An arginine set between a valine and a leucine on a β-strand is the most distinctive residue of the site considered here, on the large ribosomal subunit protein eL31 of Aeropyrum pernix. The binder is an antibody Fv, whose heavy (HC) and light (LC) chains are each numbered sequentially. All structures and binding effects described below come from computation, and none has been measured.

Target sequence: MPSEGTWVYVVNLRRVYWGRRTRRAIRAVRMVREFVRRHTKADEVVIDNELNNYIWSRSREKPPARVKIIVSIREEEPEEGGERIRKAVVRLAGRKLRPGRYKG

Starting design: VH: QVQLQQSGPRLVRPSQTLSLTCAISGDSVSSNSAAWSWIRQSPSRGLEWLGRTYYRSDWYNDYAVSVKSRITVNPDTSRNQFTLQLNSVTPEDTALYYCARHDYDSEGYYFDYWGQGTLVTVSS VL: QSALTQPASVSGSPGQSITISCTGTSSDVGDWNFVSWYQQHPDKAPKVLLYEVSNRPSGVSSRFSGSKSGNTASLTISGLQAEDQADYHCSSYTSSSTYVFGGGTKLTVL

Folding the sequences together gives this model.
């Protein structure tokens, strides 16, 4: 079974540049969410305000081609009869943090 | 090394605005990995996080629900500082106020540098 | 009042181990591994001991350890020393992008 814990990933967002500029931020956030679901098997993915704001910025700069994220995973026991729920919270990670599993 | 130096008045009358400043050395208020918070401490409530400001391609804020209607945290890049404004204060806002940093480029979500604290009394 | 509940005080003798609890809601504590612990000596700002439940920053003694089960996180201090006498605060980063703290625990070393 996948364990709870914290992971750091780099997500390639280059494909958002192939679409219209006005939709790039929406697509980038969607790509991050889908990436996390695939790599962690999370049932629910919560994107932190800081990460969302970084990706969705209206500055003159284009959305980043890559974003480093930190993902914290927890499993909840459901009420009777349900399956366990894997929840992921996704945050912006600093440039110096190396990808991989982190304690805590 | 990062240091946070606080300043501001220590006595504020009810209904007025509490204003504090936190000057930063050893880092930039516009650091792409840092976030800058105000936290207060009182004997009855302990530590209470109030809000933060941070730069990620633009400036953003997050505020505690309890003060969201009254609080503003602003950066000042020219002076490398950030400020707290808390409107319409009451005696319940009497507390020791700290500024603090957390840095997502570090190992996790913790406040690694704190200001020296400013005791603010709200009294008529 | 505090979002996270801690005992008001605990005590122990030098060399003993003690544990301080920190309990909150699933959204504040149970759902995430973002609990931190801070030590605060009188008239000083808090200093981090543990972050993300059980990780120690560089320079923090291995006598400090942490765990979480359900909605309760725990700080354990082994081999108590006189200088461990201080206030201890837990905190958590919530899924609403805010921080919450416990009410604090005063540790007395007998």
């Amino acid at each position: 079974m996948p364990s709870e814990g914290t992971w750091v990933y780099v997500v390639n967002l280059r494909r958002v540049y192939w679409g219209r500029r006005t939709r790039r931020a929406i697509r980038a956030v969607r790509m991050v969410r889908e990436f996390v679901r695939r790599h962690t098997k999370a049932d629910e993915v919560v994107i932190d305000n800081e990460l969302n704001n970084y990706i969705w910025s209206r500055s003159r700069e284009k959305p980043p081609a890559r974003v480093k994220i930190i993902v914290s995973i927890r499993e909840e026991e459901p009420e009777e009869g349900g399956e366990r729920i894997r929840k992921a919270v996704v945050r912006l990670a600093g440039r110096k943090l190396r990808p991989g599993r982190y304690k805590g | 090394q990062v240091q946070l130096q606080q300043s501001g008045p220590r006595l504020v009358r009810p209904s007025q605005t509490l204003s504090l400043t936190c000057a930063i050395s050893g880092d930039s208020v516009s650091s792409n990995s840092a976030a800058w918070s105000w936290i207060r401490q009182s004997p009855s409530r302990g530590l209470e996080w109030l809000g933060r400001t941070y730069y990620r391609s633009d400036w953003y804020n997050d505020y505690a629900v309890s003060v969201k209607s009254r609080i503003t945290v602003n950066p000042d890049t020219s002076r490398n500082q950030f400020t707290l404004q808390l409107n319409s204060v009451t005696p319940e806002d009497t507390a020791l106020y700290y500024c603090a940093r957390h840095d997502y480029d570090s190992e996790g979500y913790y406040f690694d540098y704190w200001g020296q604290g400013t005791l603010v009394t709200v009294s008529s | 009042q505090s979002a996270l509940t801690q005992p008001a005080s605990v005590s122990g003798s030098p060399g003993q181990s003690i544990t301080i609890s920190c309990t909150g809601t699933s959204s504040d504590v149970g759902d995430w591994n973002f609990v931190s612990w801070y030590q605060q000596h009188p008239d000083k700002a808090p200093k981090v001991l543990l972050y993300e439940v059980s990780n120690r920053p560089s320079g923090v003694s291995s006598r400090f350890s942490g765990s979480k089960s359900g909605n309760t996180a725990s700080l354990t201090i082994s081999g108590l020393q006189a200088e461990d006498q201080a206030d201890y605060h837990c905190s958590s980063y919530t899924s609403s992008s805010t921080y919450v703290f416990g009410g604090g625990t005063k540790l007395t070393v007998l």

Each variant is made from the best design so far, the incumbent, and compared with it. The first incumbent is the starting design, which cannot be placed reliably on the target.

## Variant 1: LC E52Y

LC E52Y replaces a CDR-L2 glutamate, whose contacts are unknown, with a neutral aromatic residue. Predicted binding moves in neither direction and remains poor. The complex is still ill-defined, and the starting design stays.

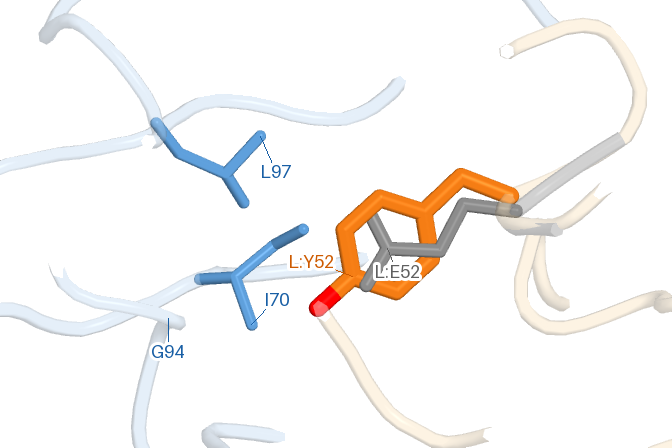
LC E52Y near target I70, G94 and L97, with the old binder overlaid on the new pose, the old side chain gray, the new one orange and target residues blue. Here and below, any dashes link polar atoms that lie close in one sampled model; the discussion ignores those that don't recur across predictions.

## Variant 2: LC N33D + S95Y

LC N33D + S95Y adds an acid to CDR-L1 and a ring to CDR-L3, at positions without assignable partners. The variant only matches the incumbent's poor predicted binding. No dependable pose emerges, and the pair is set aside.

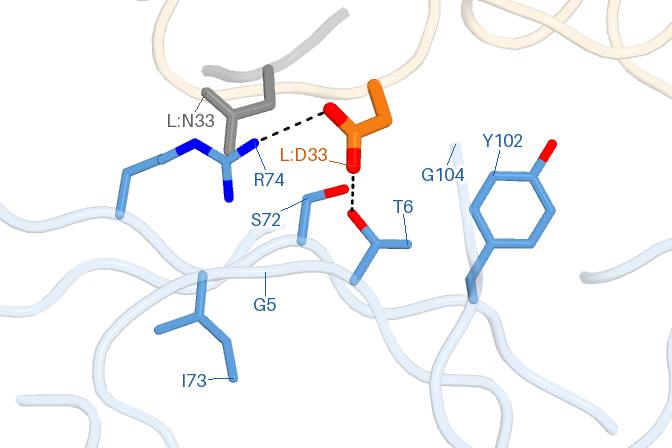
LC N33D with target residues including T6, S72, R74 and Y102.

## Variant 3: LC D31G

LC D31G removes an acidic CDR-L1 side chain whose contacts are likewise unknown. It does not move predicted binding. The placement stays uncertain, and the starting design remains the incumbent.

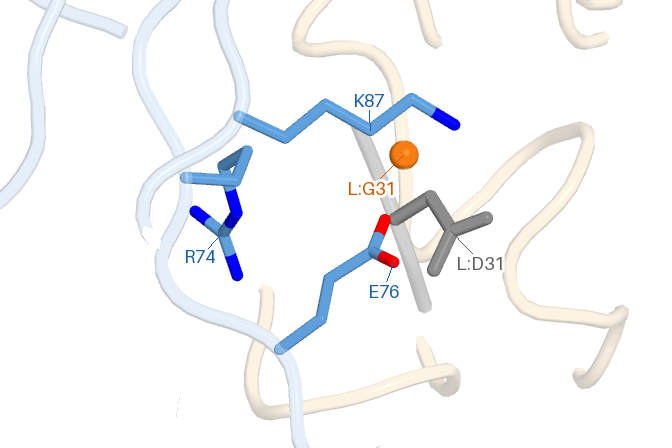
LC D31G with target R74, E76 and K87.

## Variant 4: HC E107F + LC E52Y

HC E107F + LC E52Y turns glutamates of CDR-H3 and CDR-L2, neither with a known partner, into aromatic residues. Predicted binding improves, and the variant becomes the incumbent. Since LC E52Y alone changes nothing, the phenylalanine probably contributes, but the pose is too uncertain to show how.

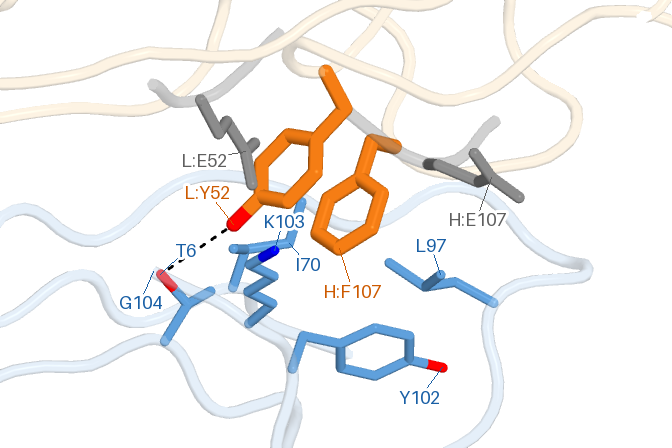
HC E107F + LC E52Y with target T6, I70, L97, Y102, K103 and G104.

## Variant 5: HC F107W + LC F34Y + LC S95Y

HC F107W + LC F34Y + LC S95Y enlarges side chains in CDR-H3, CDR-L1 and CDR-L3, all without established contacts. The direction of predicted binding is downward, and the set is discarded. No reliable structure explains the loss, and no single substitution can be blamed.

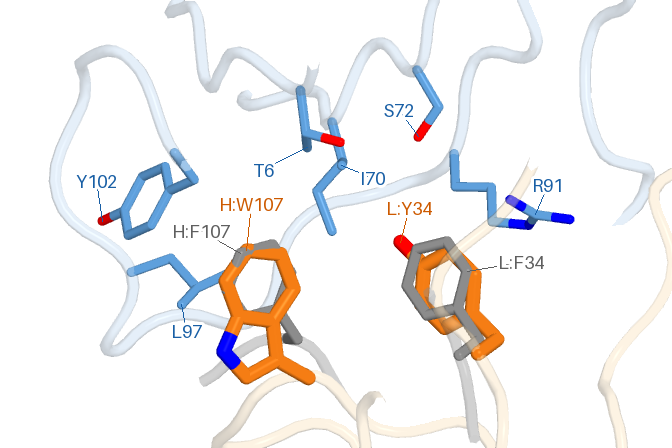
HC F107W + LC F34Y with target residues including I70, R91, L97 and Y102.

## Variant 6: HC Y109W + LC F34Y

HC Y109W + LC F34Y widens a CDR-H3 ring and adds a hydroxyl in CDR-L1, where the old contacts are unresolved. The variant is predicted to underperform the incumbent and is dropped. Its orientation on the target is also unresolved, leaving the cause open.

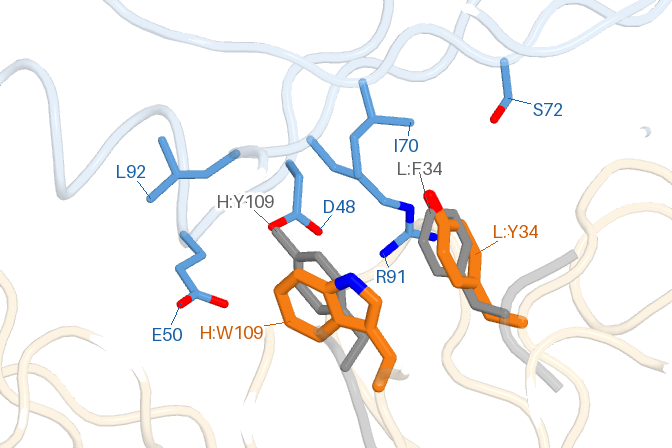
HC Y109W + LC F34Y with target residues including D48, E50, R91 and L92.

## Variant 7: HC H102Y + LC F34Y

HC H102Y + LC F34Y puts tyrosines in place of a CDR-H3 histidine and the CDR-L1 phenylalanine, neither reliably located on the target. The pair leaves predicted binding about where it was and is not kept. Contacts can nevertheless be read: HC Y102 lies against target E50 and hydrogen-bonds to it, while LC Y34 rests on target R91. A better-defined pose need not mean stronger predicted binding.

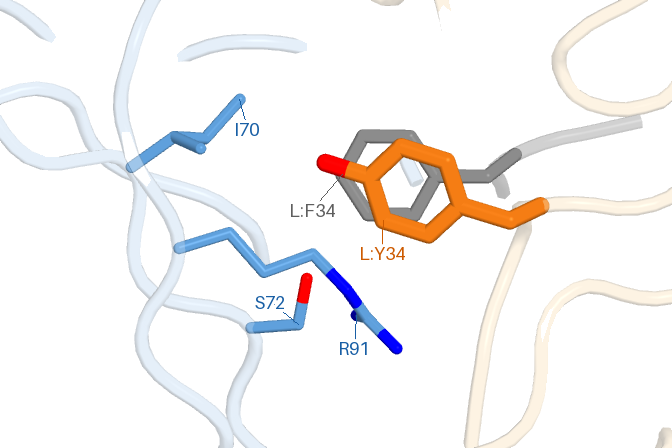
LC F34Y with target I70, S72 and R91.

## Variant 8: LC Y52S

LC Y52S trims the incumbent's CDR-L2 tyrosine, which has no known partner, to serine. Predicted binding holds, and the tyrosine stays. The pose is again uncertain, but the result suggests that this ring contributes little.

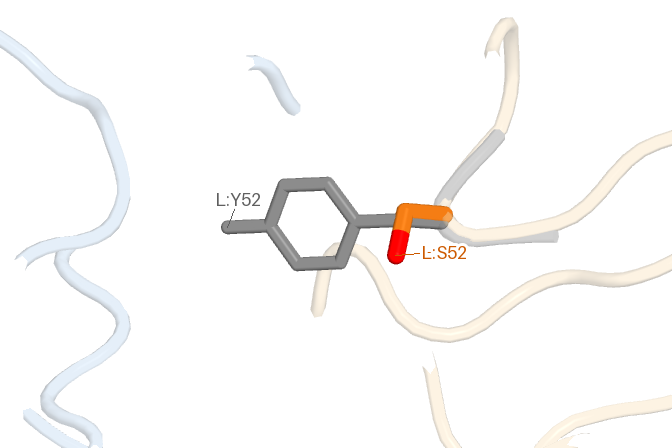
LC Y52S, with the old binder overlaid on the new pose and no target residue near enough to draw.

## Variant 9: HC N32D + S106L, LC F34Y + Y99W

HC N32D + S106L brings an acid to CDR-H1 and a hydrophobic residue to CDR-H3, while LC F34Y + Y99W alters rings in CDR-L1 and CDR-L3. None of the old residues has dependable contacts. The set outperforms the incumbent in predicted binding and replaces it.

HC L106 nestles against target I70, L97 and Y102, and its backbone hydrogen-bonds to target R91. LC Y34 both packs against and hydrogen-bonds to that arginine. HC D32 only grazes target R95, and LC W99 has no lasting contact. Covering a hydrophobic patch while engaging R91 plausibly settles the pose, though the credit cannot be divided.

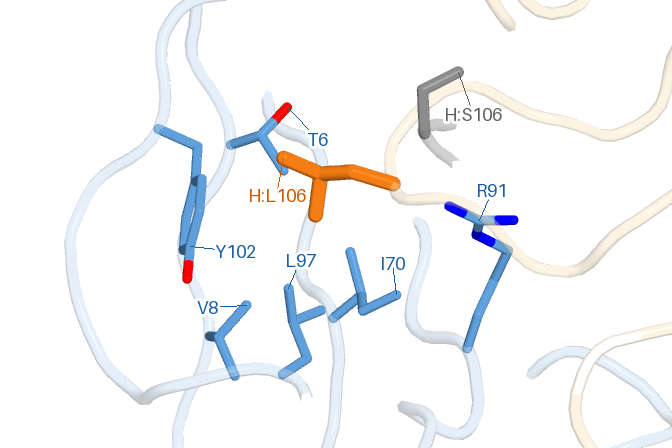
HC S106L with target T6, V8, I70, R91, L97 and Y102, the old binder overlaid on the new pose.

## Variant 10: LC D31G + N33D + S36T + S95Y + S96D

The substitutions are LC D31G + N33D + S36T + S95Y + S96D. Beforehand, LC D31 forms a salt bridge with target K87 but sits near the like-charged target E76. LC N33, S95 and S96 merely brush target R74, V46 and N49, respectively, and LC S36 has no regular partner. Predicted binding moves upward, and all five are carried forward.

Target R74 now hydrogen-bonds to the LC G31 backbone and forms a salt bridge with LC D33. LC Y95 covers target V46 and hydrogen-bonds to target K87, whereas LC T36 and D96 make no persistent contact. Better charge matching and added packing are likely reasons. The substitutions at LC 31, 33 and 95 bring no gain in variants 2 and 3, so any benefit may require an established pose.

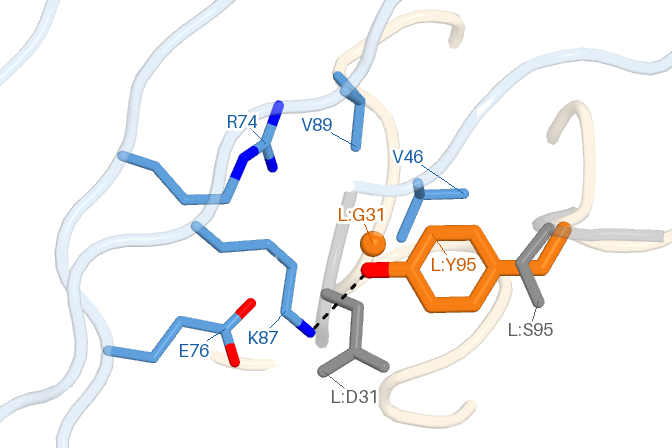
LC D31G + S95Y with target V46, R74, E76, K87 and V89.

## Variant 11: HC D58K + HC L106S + LC D96Y

HC D58K + HC L106S + LC D96Y replaces a CDR-H2 acid that skims target S57, the leucine lying against target T6, I70, L97 and Y102, and an unengaged LC acid. The set hardly moves predicted binding and is not retained.

HC S106 keeps the backbone hydrogen bond to target R91 but loses the hydrophobic packing. HC K58 leans on target S57, and LC Y96 finds no partner. New contacts, including hydrogen bonds from CDR-H3 to the backbone of target G94 and K96, may offset the missing leucine.

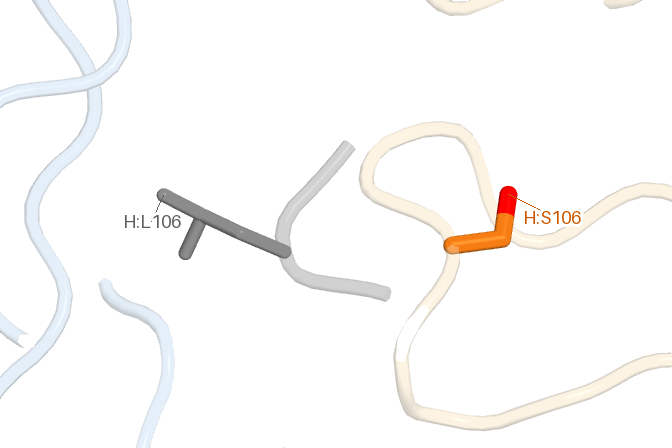
HC L106S, with the old binder overlaid on the new pose and no target residue within drawing range.

## Variant 12: HC L106S + LC W32Y

HC L106S + LC W32Y removes the same leucine and shrinks a CDR-L1 tryptophan that spans target D48 and V89. Predicted binding worsens slightly, so the incumbent stands. HC S106 has no stable contact here, and LC Y32 keeps target V89 but loses D48. Reduced packing is a plausible cause, although neither substitution is isolated.

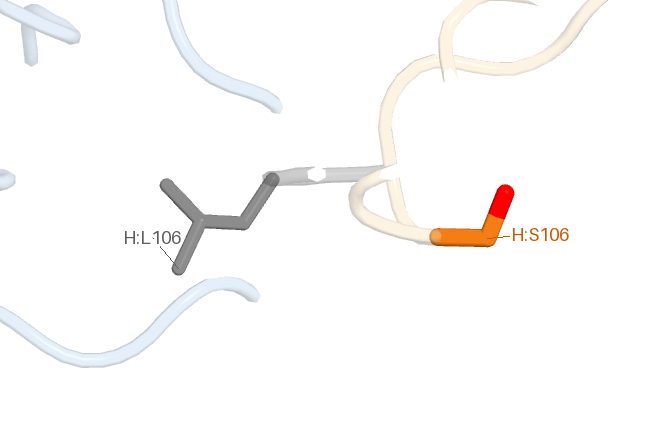
HC L106S in an overlay of the old binder on the new pose, with no target residue close enough to show.

## Variant 13: HC S57E

HC S57E puts a longer, charged side chain in place of a CDR-H2 serine that lightly touches target Y54 and S57. The variant roughly matches the incumbent in predicted binding and is not adopted. The glutamate hydrogen-bonds to target Y54, but HC hydrogen bonds to target N49 and N53 disappear, suggesting an even trade.

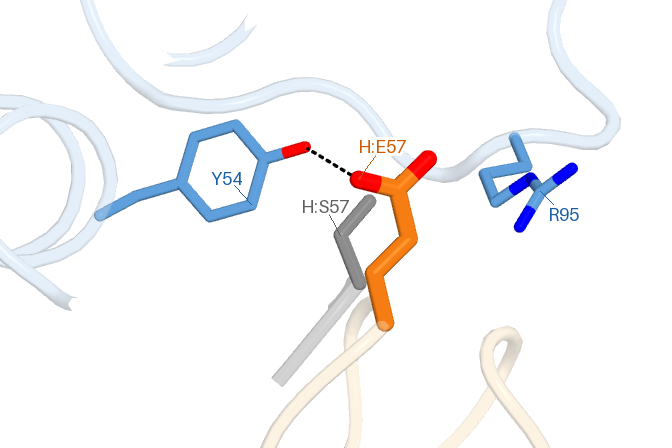
HC S57E with target Y54 and R95, the old binder overlaid on the new pose.

## Variant 14: HC Y104D + F107E

HC Y104D + F107E exchanges two CDR-H3 rings for acids. HC Y104 packs against and hydrogen-bonds to target E50, with its backbone bonded to target R91, while HC F107 rests on target K103 and G104. The pair improves predicted binding and becomes the incumbent.

HC D104 keeps the backbone bond but lies near the like-charged target E50, and HC E107 has no steady partner. The salt bridge from HC R52 to target E50 is lost, while LC W32 and Y95 gain packing on target R91 and V89, respectively. These contacts do not readily explain the gain, though a more acidic loop may suit the basic target residues R91 and R95.

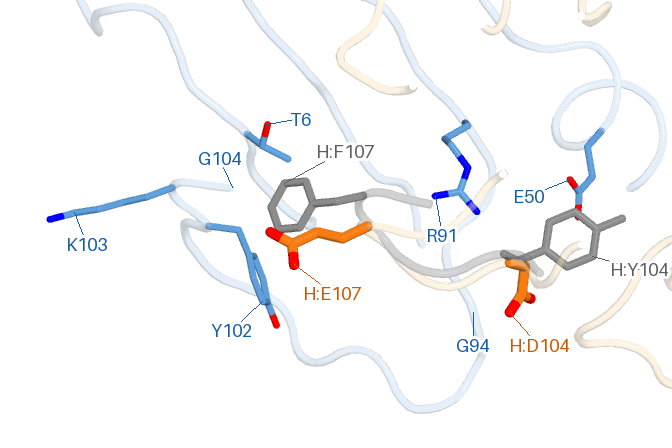
HC Y104D + F107E with target residues including E50, R91, K103 and G104.

## Variant 15: HC D58K + E107F

HC D58K + E107F replaces the aspartate that grazes target S57 and the unengaged CDR-H3 glutamate. Predicted binding holds, and the incumbent is unchanged. HC K58 packs against target S57 and hydrogen-bonds to its backbone, while HC F107 meets target Y102 and G104. These contacts apparently add little, which also argues against removal of the phenylalanine as the main source of the preceding gain.

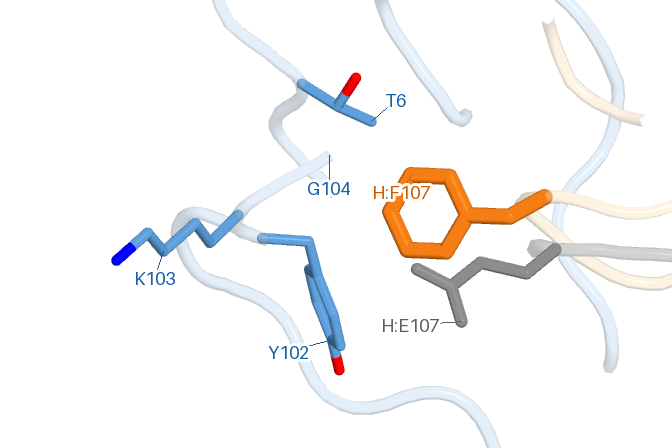
HC E107F with target T6, Y102, K103 and G104.

## Variant 16: LC G30W

LC G30W places a bulky ring on a CDR-L1 position in faint contact with target R74. Predicted binding shows no clear direction, and the glycine stays. The new residue hydrogen-bonds to target R74 through its backbone, and HC D104 gains a salt bridge with target R91. HC L106, however, loses target I70 and L97, which may cancel the benefit.

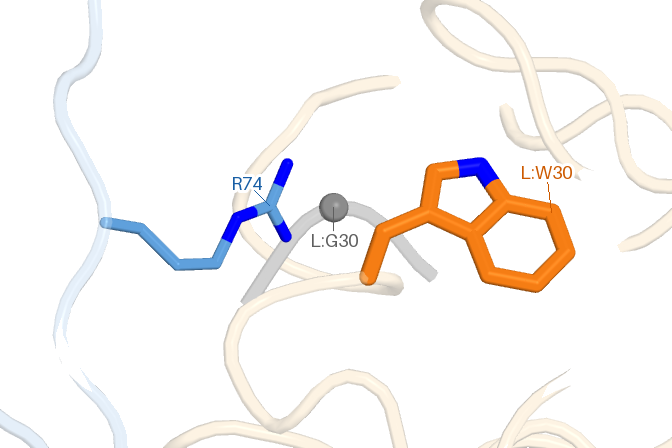
LC G30W with target R74.

## Variant 17: HC D104Y

HC D104Y restores tyrosine where the aspartate sits near target E50 and bonds through its backbone to target R91. The variant is predicted to underperform the incumbent and is rejected.

The ring packs against target E50, L92 and G94, and the HC R52 salt bridge returns. Yet HC D32 loses a salt bridge with target R95, and HC L106 leaves target L97. This single substitution isolates a preference for aspartate, perhaps because the larger, neutral residue disturbs neighbouring contacts.

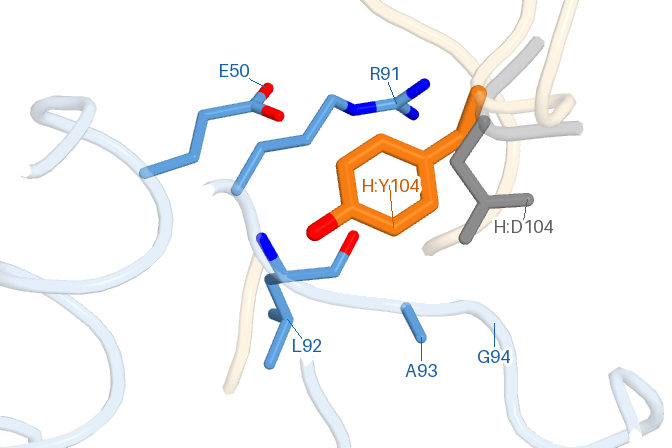
HC D104Y with target E50, R91, L92, A93 and G94.

## Variant 18: HC Y109W

HC Y109W replaces a tyrosine that hydrogen-bonds to target E50 and lies against target R91. It does not appreciably move predicted binding and is not kept. Tryptophan preserves the packing without that hydrogen bond, while HC D104 trades its backbone bond to target R91 for a salt bridge. Either ring seems adequate in this setting.

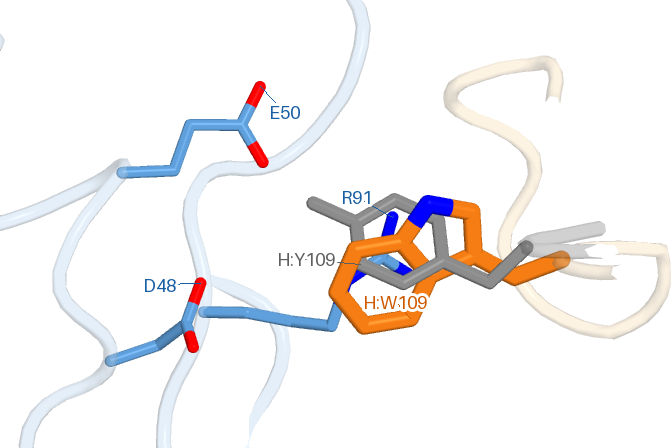
HC Y109W with target D48, E50 and R91.

## The resulting design and the target's preferences

The best design is variant 14, predicted to bind far better than the start, with moderate confidence in its modelled interface. It carries HC N32D + Y104D + S106L and LC D31G + N33D + F34Y + S36T + E52Y + S95Y + S96D + Y99W, with HC 107 back at its original glutamate.

Final design: VH: QVQLQQSGPRLVRPSQTLSLTCAISGDSVSSDSAAWSWIRQSPSRGLEWLGRTYYRSDWYNDYAVSVKSRITVNPDTSRNQFTLQLNSVTPEDTALYYCARHDDDLEGYYFDYWGQGTLVTVSS VL: QSALTQPASVSGSPGQSITISCTGTSSDVGGWDYVTWYQQHPDKAPKVLLYYVSNRPSGVSSRFSGSKSGNTASLTISGLQAEDQADYHCSSYTYDSTWVFGGGTKLTVL

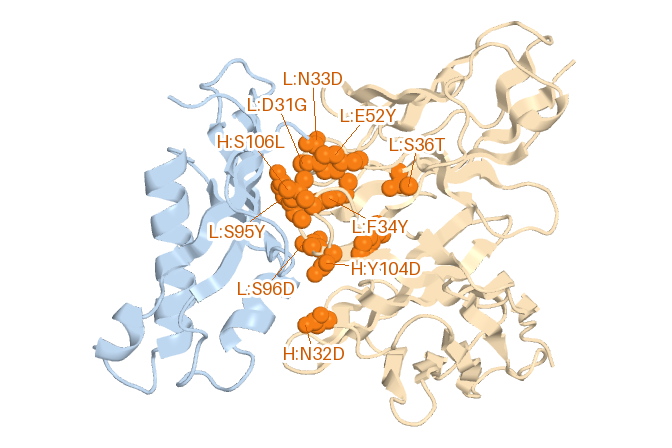
The final complex, with the target pale blue, the binder pale orange and side chains that differ from the start as orange spheres.

The predictions favor an aromatic surround for target R91, supplied by LC W32, LC Y34 and HC Y109, with backbone hydrogen bonds from HC D104 and D105. Rings suit arginine because they can lie along its aliphatic stem and flat charged tip. On either side, the favored design has nonpolar bulk: HC L106 against target I70, L97 and Y102, and LC Y95 against target V46, K87 and V89. Acids meet the other arginines of the site, HC D32 at target R95 and LC D33 at target R74, while glycine at LC 31 avoids placing an acid beside target E76. Polar side chains at HC Y54, R56, Y60 and D62 and LC Y93 and S97 engage target D48, N49, E50 and N53. Most favored substitutions arrive in groups, so their individual worth is inferred, and aspartate at HC 104 has the most direct support.

The predictions disfavor tyrosine at HC 104 and, mildly, shrinking HC L106 and LC W32 together. Extra bulk or altered charge at HC 57, HC 58 and LC 30 brings no predicted advantage in the variants tried, where each new local contact comes with losses elsewhere in the interface.